# Shaping a minibinder to an EGF-like domain-containing protein

The target, an EGF-like domain-containing protein from Chitinophagaceae: MKFWKHSLLAGSIFLGIASTVTYTSCIHDSCKTLMCRNGGTCDGELCLCPDGWQGTQCEIASGDKFIGTYDGQTKVNSDPVRIDSAKVYYISGEDTPTTIETIIYSRKPEKLSGKAVLDHMYINNAPGKTITYKYLGEGKIEILIDEMVDGNRVITNISGTKR

The starting binder, 82 residues long: NLKEIVKKESDEALSEFDQLLINSPFSEEINELIQEFLRLSQRASQAAEKGTPKAEKIVKKLLKKLIKIKKKTIKEIKLSSQ

Modelled complex:
């Protein structure tokens, strides 16, 4: 598989800005007062946030709303619904963790990881497999797994409410 | 208001992507299109929240881009299901 890397160009955007003296003659440039955090870059009016961050100054970790332990259920295709649970946490060892990891009880030892954008996260684990997270509000999540198993399409829907 | 319009457009597009992906293979190319859609949607939502006249111009520009990316994404998903 090809790996596409979306990287923020480190430091280059701020080189000229850091040398600017504070004059009122810098007209209508909100960037002078808009302190973008967590690697966000100002485009003259708003902060452009890297993956995993949101908010006016990129101060909110998008994954925060997903963190927790969930009790719920799993439905596979037309099979009867089964009780399930999920634990969602930040990967340890990062200075500013933005990658969330999920363990779904019924799917152990599988670990699913990614970065949330707003209320969604898409994970492409392998060709023919899609994993989608959706935050539904009020501590509720939905995880949809669409995969091919031995030539058969298997759709797994896990829904849960934060404990 | 523009904040609600951005949310509605984003939610409808993501719902349509999810529905179409049930019947289509998921490729790296489609994933990149959806990630770009999500990034533009976040940017549009951020601008709509700010509410200044400059930000409103940005929202309108981004909404046009969102519609274009949505159409391209739907087309690619449907082609991969053929």
């Amino acid at each position: 598989m090809k790996f596409w890397k979306h990287s923020l160009l480190a430091g280059s955007i701020f080189l000229g800005i850091a040398s600017t003296v504070t004059y009122t003659s810098c007209i209508h440039d909100s960037c002078k007062t808009l302190m973008c955090r967590n690697g966000g870059t100002c485009d003259g009016e708003l902060c452009l946030c890297p993956d995993g961050w949101q908010g006016t100054q990129c101060e909110i970790a998008s994954g925060d709303k997903f963190i927790g332990t969930y009790d719920g259920q799993t439905k596979v295709n037309s099979d009867p619904v089964r009780i399930d649970s999920a634990k969602v946490y930040y990967i340890s060892g990062e200075d500013t963790p933005t990658t969330i990891e999920t363990i779904i009880y019924s799917r152990k030892p599988e670990k699913l990881s990614g970065k949330a954008v707003l209320d969604h996260m898409y994970i492409n684990n392998a060709p023919g497999k899609t994993i989608t997270y959706k935050y539904l509000g009020e501590g509720k999540i939905e995880i949809l797994i669409d995969e091919m198993v031995d030539g058969n399409r298997v759709i797994t829907n896990i829904s849960g409410t934060k404990r | 208001n523009l904040k609600e319009i951005v949310k509605k457009e984003s939610d409808e597009a993501l719902s349509e992507f999810d529905q179409l992906l049930i019947n289509s293979p998921f490729s790296e190319e489609i994933n990149e299109l959806i990630q770009e859609f999500l990034r533009l949607s976040q940017r549009a939502s951020q601008a709509a929240e700010k509410g200044t006249p400059k930000a409103e111009k940005i929202v309108k520009k981004l909404l046009k881009k969102l519609i274009k990316i949505k159409k391209k994404t739907i087309k690619e998903i449907k082609l991969s299901s053929q």

The binder's three helices face target strands bearing Leu46, Leu48, Val117, His120 and Tyr122, with acidic Glu45, Asp51 and Asp119 in loops. All structures and binding outcomes here are computed predictions, never measured in an assay.

Each variant mutates the baseline, the best design so far. Residues are the binder's unless assigned to the target.

## Contacts along the three helices

Relative to the starting baseline, the variant with p.Leu14Arg, p.Gln35Leu and p.Lys61Asp is predicted to bind better. On helix 1, Arg14 keeps leucine's packing against target His120 and adds a salt bridge to target Asp119. On helix 2, Leu35 packs against target Val117 and Tyr122, a nonpolar patch that glutamine only grazes. Position 61 makes no lasting contact either way. Although Asp18 and Leu38 lose contacts with target Tyr122, all three mutations carry forward.

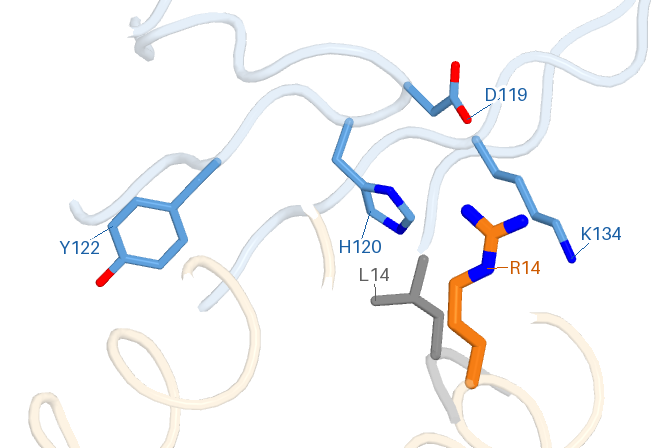
The p.Leu14Arg site with target Asp119, His120, Tyr122 and Lys134, showing the old side chain in gray, the new in orange and target residues in blue. In every panel, a dashed line is a polar contact in that particular model; the text counts only contacts that most of the models share.

The variant with p.Leu33Tyr, p.Ile58Lys and p.Leu62Tyr is predicted to bind more tightly than the baseline. The binder shifts, and position 58 on helix 3 trades packing on target Leu46 for a salt bridge with target Asp43, a plausible source of the gain. Tyr62 only brushes the target, and Tyr33 has no stable contact. This becomes the baseline.

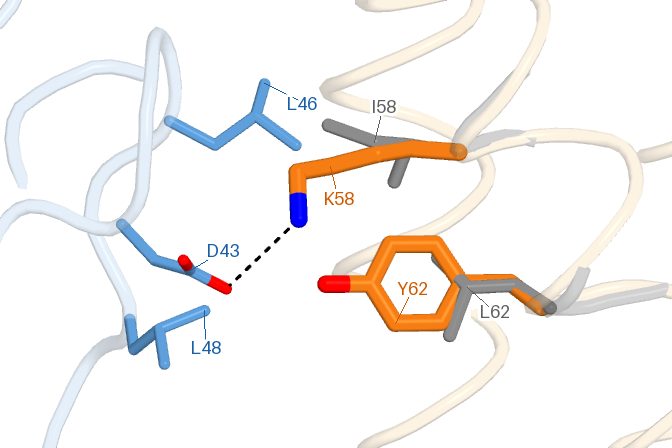
The p.Ile58Lys and p.Leu62Tyr sites with target Asp43, Leu46 and Leu48, the old binder overlaid on the new pose.

The p.Phe26Gly, p.Asn31Gln, p.Lys50Val variant is expected to bind the target far better. In the loop after helix 1, Gly26 replaces aromatic packing with a backbone hydrogen bond to target Thr130. Removing the ring may let the loop settle, since Pro25 now packs on target Leu144 and Asp146 in a shifted pose. The longer Gln31 adds a hydrogen bond to the backbone of target Ile131, while Val50 keeps lysine's packing on target Glu45 without its hydrogen bond. All three are retained.

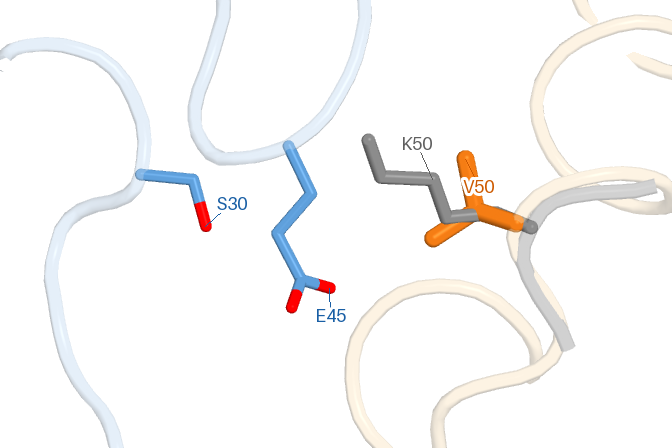
The p.Lys50Val site with target Ser30 and Glu45.

## Helix 2 and the preceding loop

The predicted effect of p.Arg14Asn, p.Gln31Tyr and p.Arg39Asn on binding is strongly detrimental. Short, neutral asparagines forfeit the salt bridges to target Asp119 and Asp51. Tyr31 lies against target Thr130 but lacks glutamine's hydrogen bond. Any of these losses could matter, and the baseline stands.

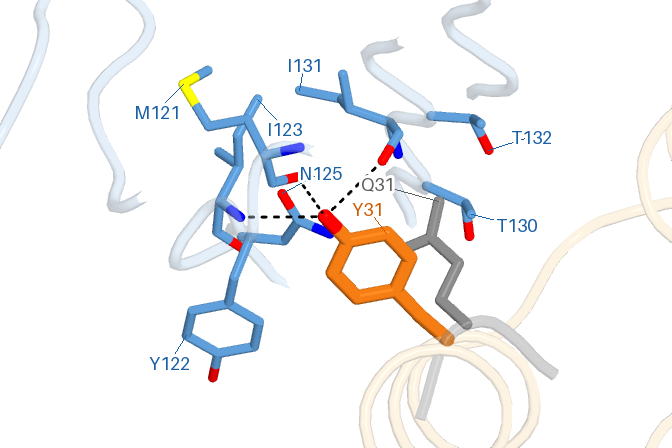
The p.Gln31Tyr site with target Tyr122, Thr130, Ile131 and their neighbors.

Relative to the baseline, the variant with p.Gln31Asp, p.Leu38Trp and p.Gln42Asn is predicted to bind far worse and is dropped. It has no reliable modelled placement, so its contacts cannot be read. Shortening both glutamines may put the backbones of target Ile131 and Trp53 out of reach, and tryptophan may crowd target Leu118 and His120, where Leu38 fits.

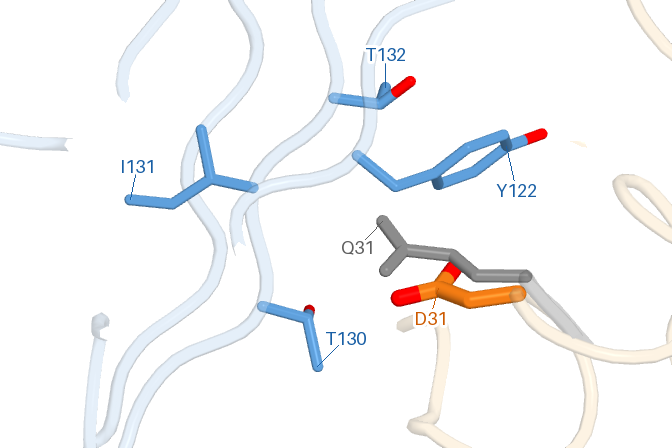
The p.Gln31Asp site with target Tyr122, Thr130, Ile131 and Thr132, the variant overlaid on the baseline pose.

The variant with p.Pro25Lys, p.Gln31Asp and p.Gln42Asp is modelled as binding much less tightly and is set aside. Proline rests on a broad patch including target Thr132 and Leu144, whereas Lys25 only grazes target Thr130. Both aspartates lose the glutamines' hydrogen bonds to the target backbone, perhaps because they are shorter and cannot donate one.

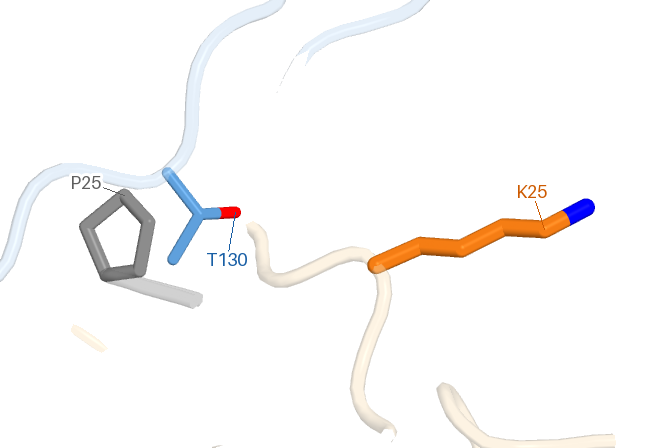
The p.Pro25Lys site with target Thr130, the old binder overlaid on the new pose.

The p.Ser27Asp, p.Ile34Ser, p.Gln42Glu variant is expected to bind far worse and is discarded. Positions 27 and 34 lose only faint contacts. Glu42 matches glutamine's length and still packs on target Leu118, but loses the contacts with target Trp53 and Gln54. Negative charge may suit this spot poorly.

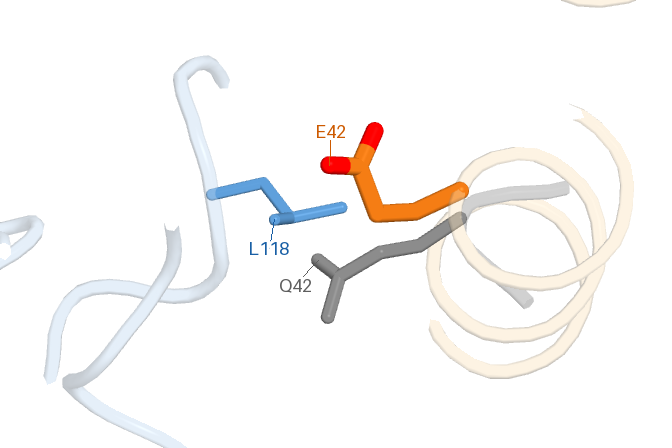
The p.Gln42Glu site with target Leu118, the old binder overlaid on the new pose.

## Helix 3 and the target's Asp43–Leu46 stretch

The computed effect of p.Gly26Asp, p.Ala55Leu and p.Lys58Met is highly unfavorable, leaving the baseline unchanged. Asp26 loses the backbone bond to target Thr130, and Leu55 exchanges a backbone bond to target Glu45 for packing. Methionine approximates lysine's shape, but without a charge it cannot pair with target Asp43. The binder moves, and Arg14 also loses its salt bridge.

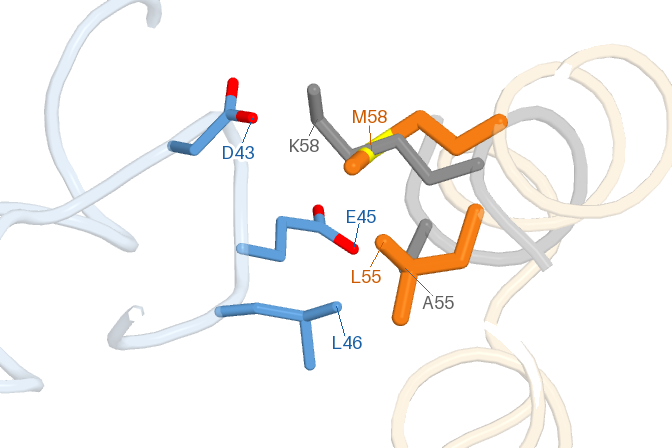
The p.Lys58Met and p.Ala55Leu sites with target Asp43, Glu45 and Leu46.

Against the baseline, the variant with p.Glu28Pro, p.Ile34Tyr and p.Lys58Glu is expected to bind far worse and is not kept. Glu58 loses contact, as might be expected of an acid facing target Asp43, although Arg43 takes over that salt bridge. Tyr34 gains packing on target His120 and Lys134. Pro28, like glutamate, merely skims target Thr130.

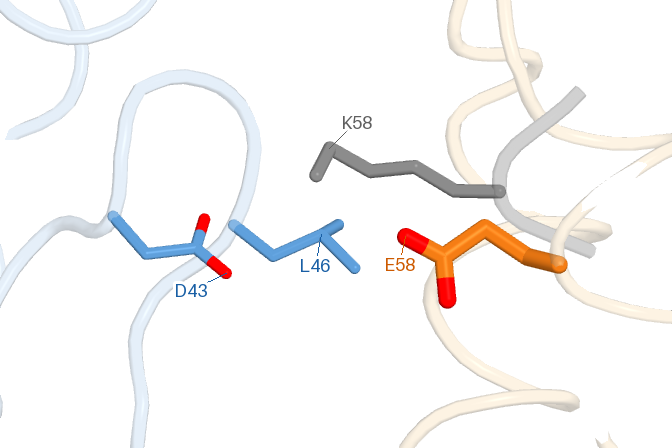
The p.Lys58Glu site with target Asp43 and Leu46.

The variant with p.Pro25Leu, p.Leu38Met and p.Lys58Val is predicted to bind much less tightly and is dropped. Leu25 moves from proline's patch to target Gly128 and Met148, while Met38 keeps target His120 and swaps target Leu118 for Val117. Both still pack, so suspicion falls on short, uncharged Val58, which loses the salt bridge.

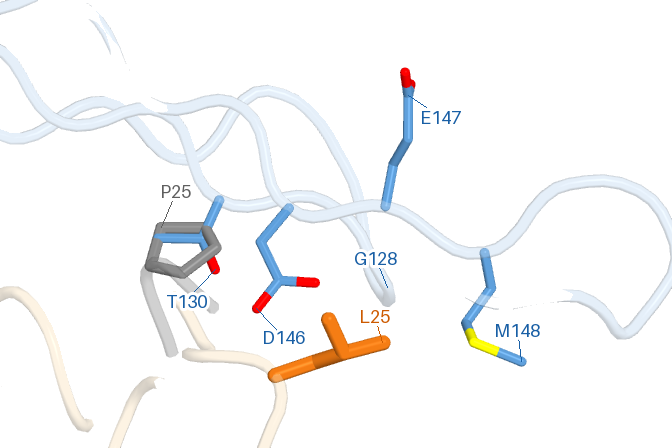
The p.Pro25Leu site with target Gly128, Thr130, Asp146 and Met148, the old binder overlaid on the new pose.

## The far end of helix 2

The p.Pro25Lys, p.Ser41Gln, p.Ser45Glu, p.Gln46Thr variant is predicted to bind better and becomes the baseline. Gln41 reaches target Leu118, which Glu45 also brushes, where neither serine holds a contact. Thr46 gives up hydrogen bonds to the backbones of target Cys47 and Gly55 and packs on target Thr56. As the binder shifts, Ala47 and Val50 settle onto target Leu46.

This added packing may outweigh the loss of proline's patch and of Gln42's bond to target Trp53. Since p.Pro25Lys also appears in an earlier, unfavorable variant, its effect alone is unclear.

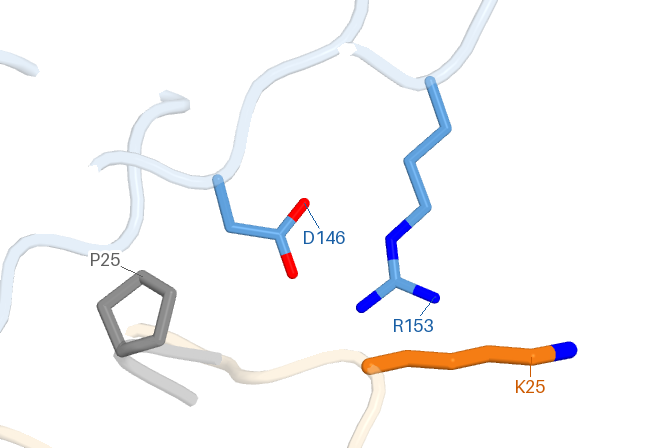
The p.Pro25Lys site with target Asp146 and Arg153, the old binder overlaid on the new pose.

The modelled effect of p.Glu32Leu, p.Arg43Leu and p.Thr52His is strongly detrimental, so the baseline holds. Leu32, like glutamate, only grazes target Tyr122. Leu43 adds target Leu46 to arginine's packing on target Leu48, but Ala47 and Val50 lose their hold there, suggesting displacement. In the loop, His52 lacks threonine's hydrogen bond to target Glu45, and Arg14's salt bridge also breaks.

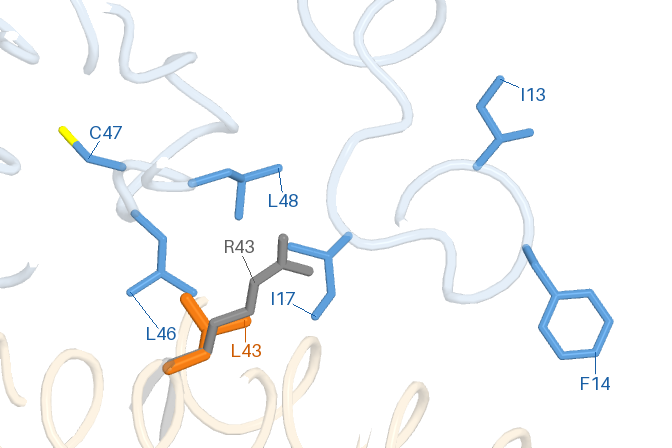
The p.Arg43Leu site with target Leu46, Cys47, Leu48 and nearby Phe14.

## Helix 1 and the flanking charges

Relative to the baseline, the variant with p.Asp18Tyr, p.Lys58Ala and p.Tyr62Val is computed to bind far worse and is discarded. Tyr18 trades a salt bridge with target Lys134 for packing on target Thr132 and Leu144. Ala58 cannot bridge to target Asp43, and Val62 loses tyrosine's faint contacts. The new packing apparently cannot offset losing both charge pairs.

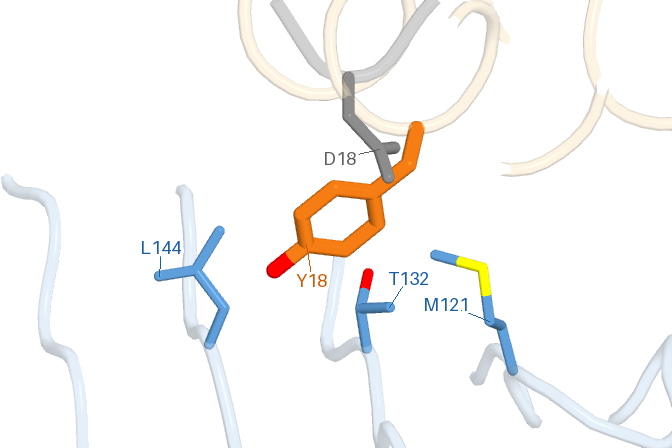
The p.Asp18Tyr site with target Met121, Thr132 and Leu144, the old binder overlaid on the new pose.

The variant with p.Asp18Leu, p.Glu28Asp and p.Lys58Glu is predicted to bind much less tightly and is also dropped. Leu18 packs on target Thr132, Glu58 only grazes target Leu46, and Asp28 loses a marginal contact. The same two salt bridges vanish together, so their contributions cannot be separated.

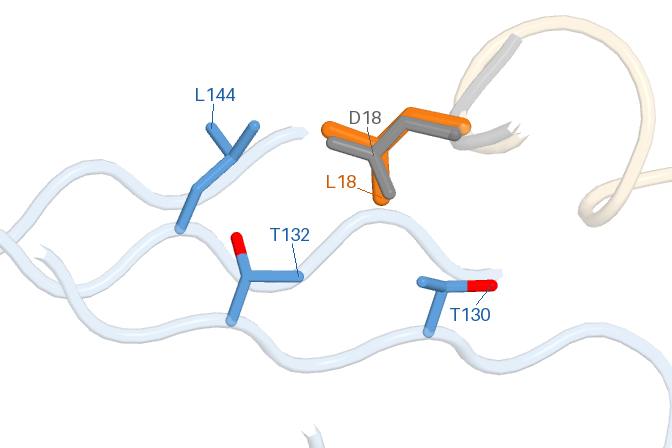
The p.Asp18Leu site with target Thr130, Thr132 and Leu144, the old binder overlaid on the new pose.

The p.Arg14Leu, p.Ser24Asn, p.Leu40Ile variant is expected to bind about as well, and the baseline stays. Leu14 gives up the salt bridge to target Asp119, and position 40 remains out of contact. Asn24 loses serine's backbone bond to target Arg153, but Leu21 gains one, and Gln42 again bonds to target Trp53. Arg14's bridge therefore seems dispensable, at least with these compensations.

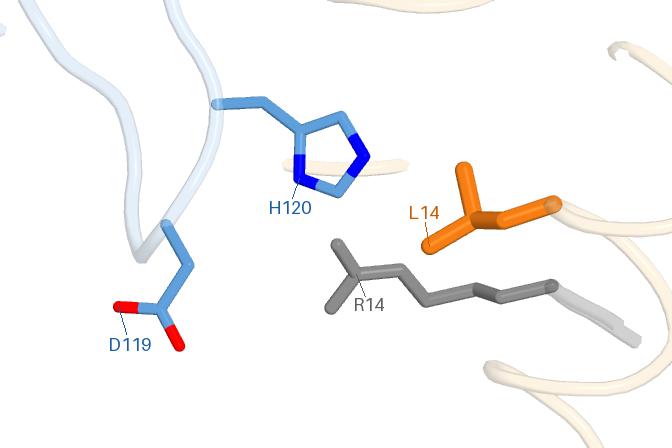
The p.Arg14Leu site with target Asp119 and His120.

## What the target asks of a binder

The best design is the variant that introduces Gln41 and Thr46. It has a confidently modelled interface and is predicted to bind far better than the start.

Its sequence: NLKEIVKKESDEARSEFDQLLINSKGSEEIQEYILEFLRLQQRAETAAEVGTPKAEKKVKDYLKKLIKIKKKTIKEIKLSSQ

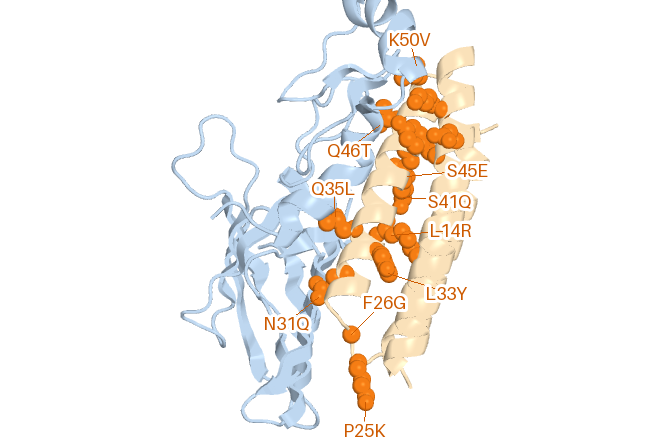
The whole final complex, with the target pale blue, the binder pale orange and side chains that differ from the start as orange spheres.

The predictions favor a packed helix 2 flanked by complementary charges, although no mutation is tested alone. Leu35 and Leu38 supply nonpolar bulk against target Val117, Tyr122 and His120. Neutral Gln41 and Gln42 reach target Leu118, while compact Thr46, Ala47 and Val50 fit against target Thr56 and Leu46.

The most consistent preference is for Lys58, long and positive, opposite target Asp43: every variant replacing it is predicted to bind far worse. Asp18 facing target Lys134, Arg39 facing target Asp51 and Thr52 bonding to target Glu45 also appear worth keeping. Positions 14 and 25 seem more forgiving.

The predictions favor keeping glycine at 26 and glutamine at 31 and 42. They argue against acids at 31, 42 and 58, and against trading the salt bridges at 18 and 58 for hydrophobic contact.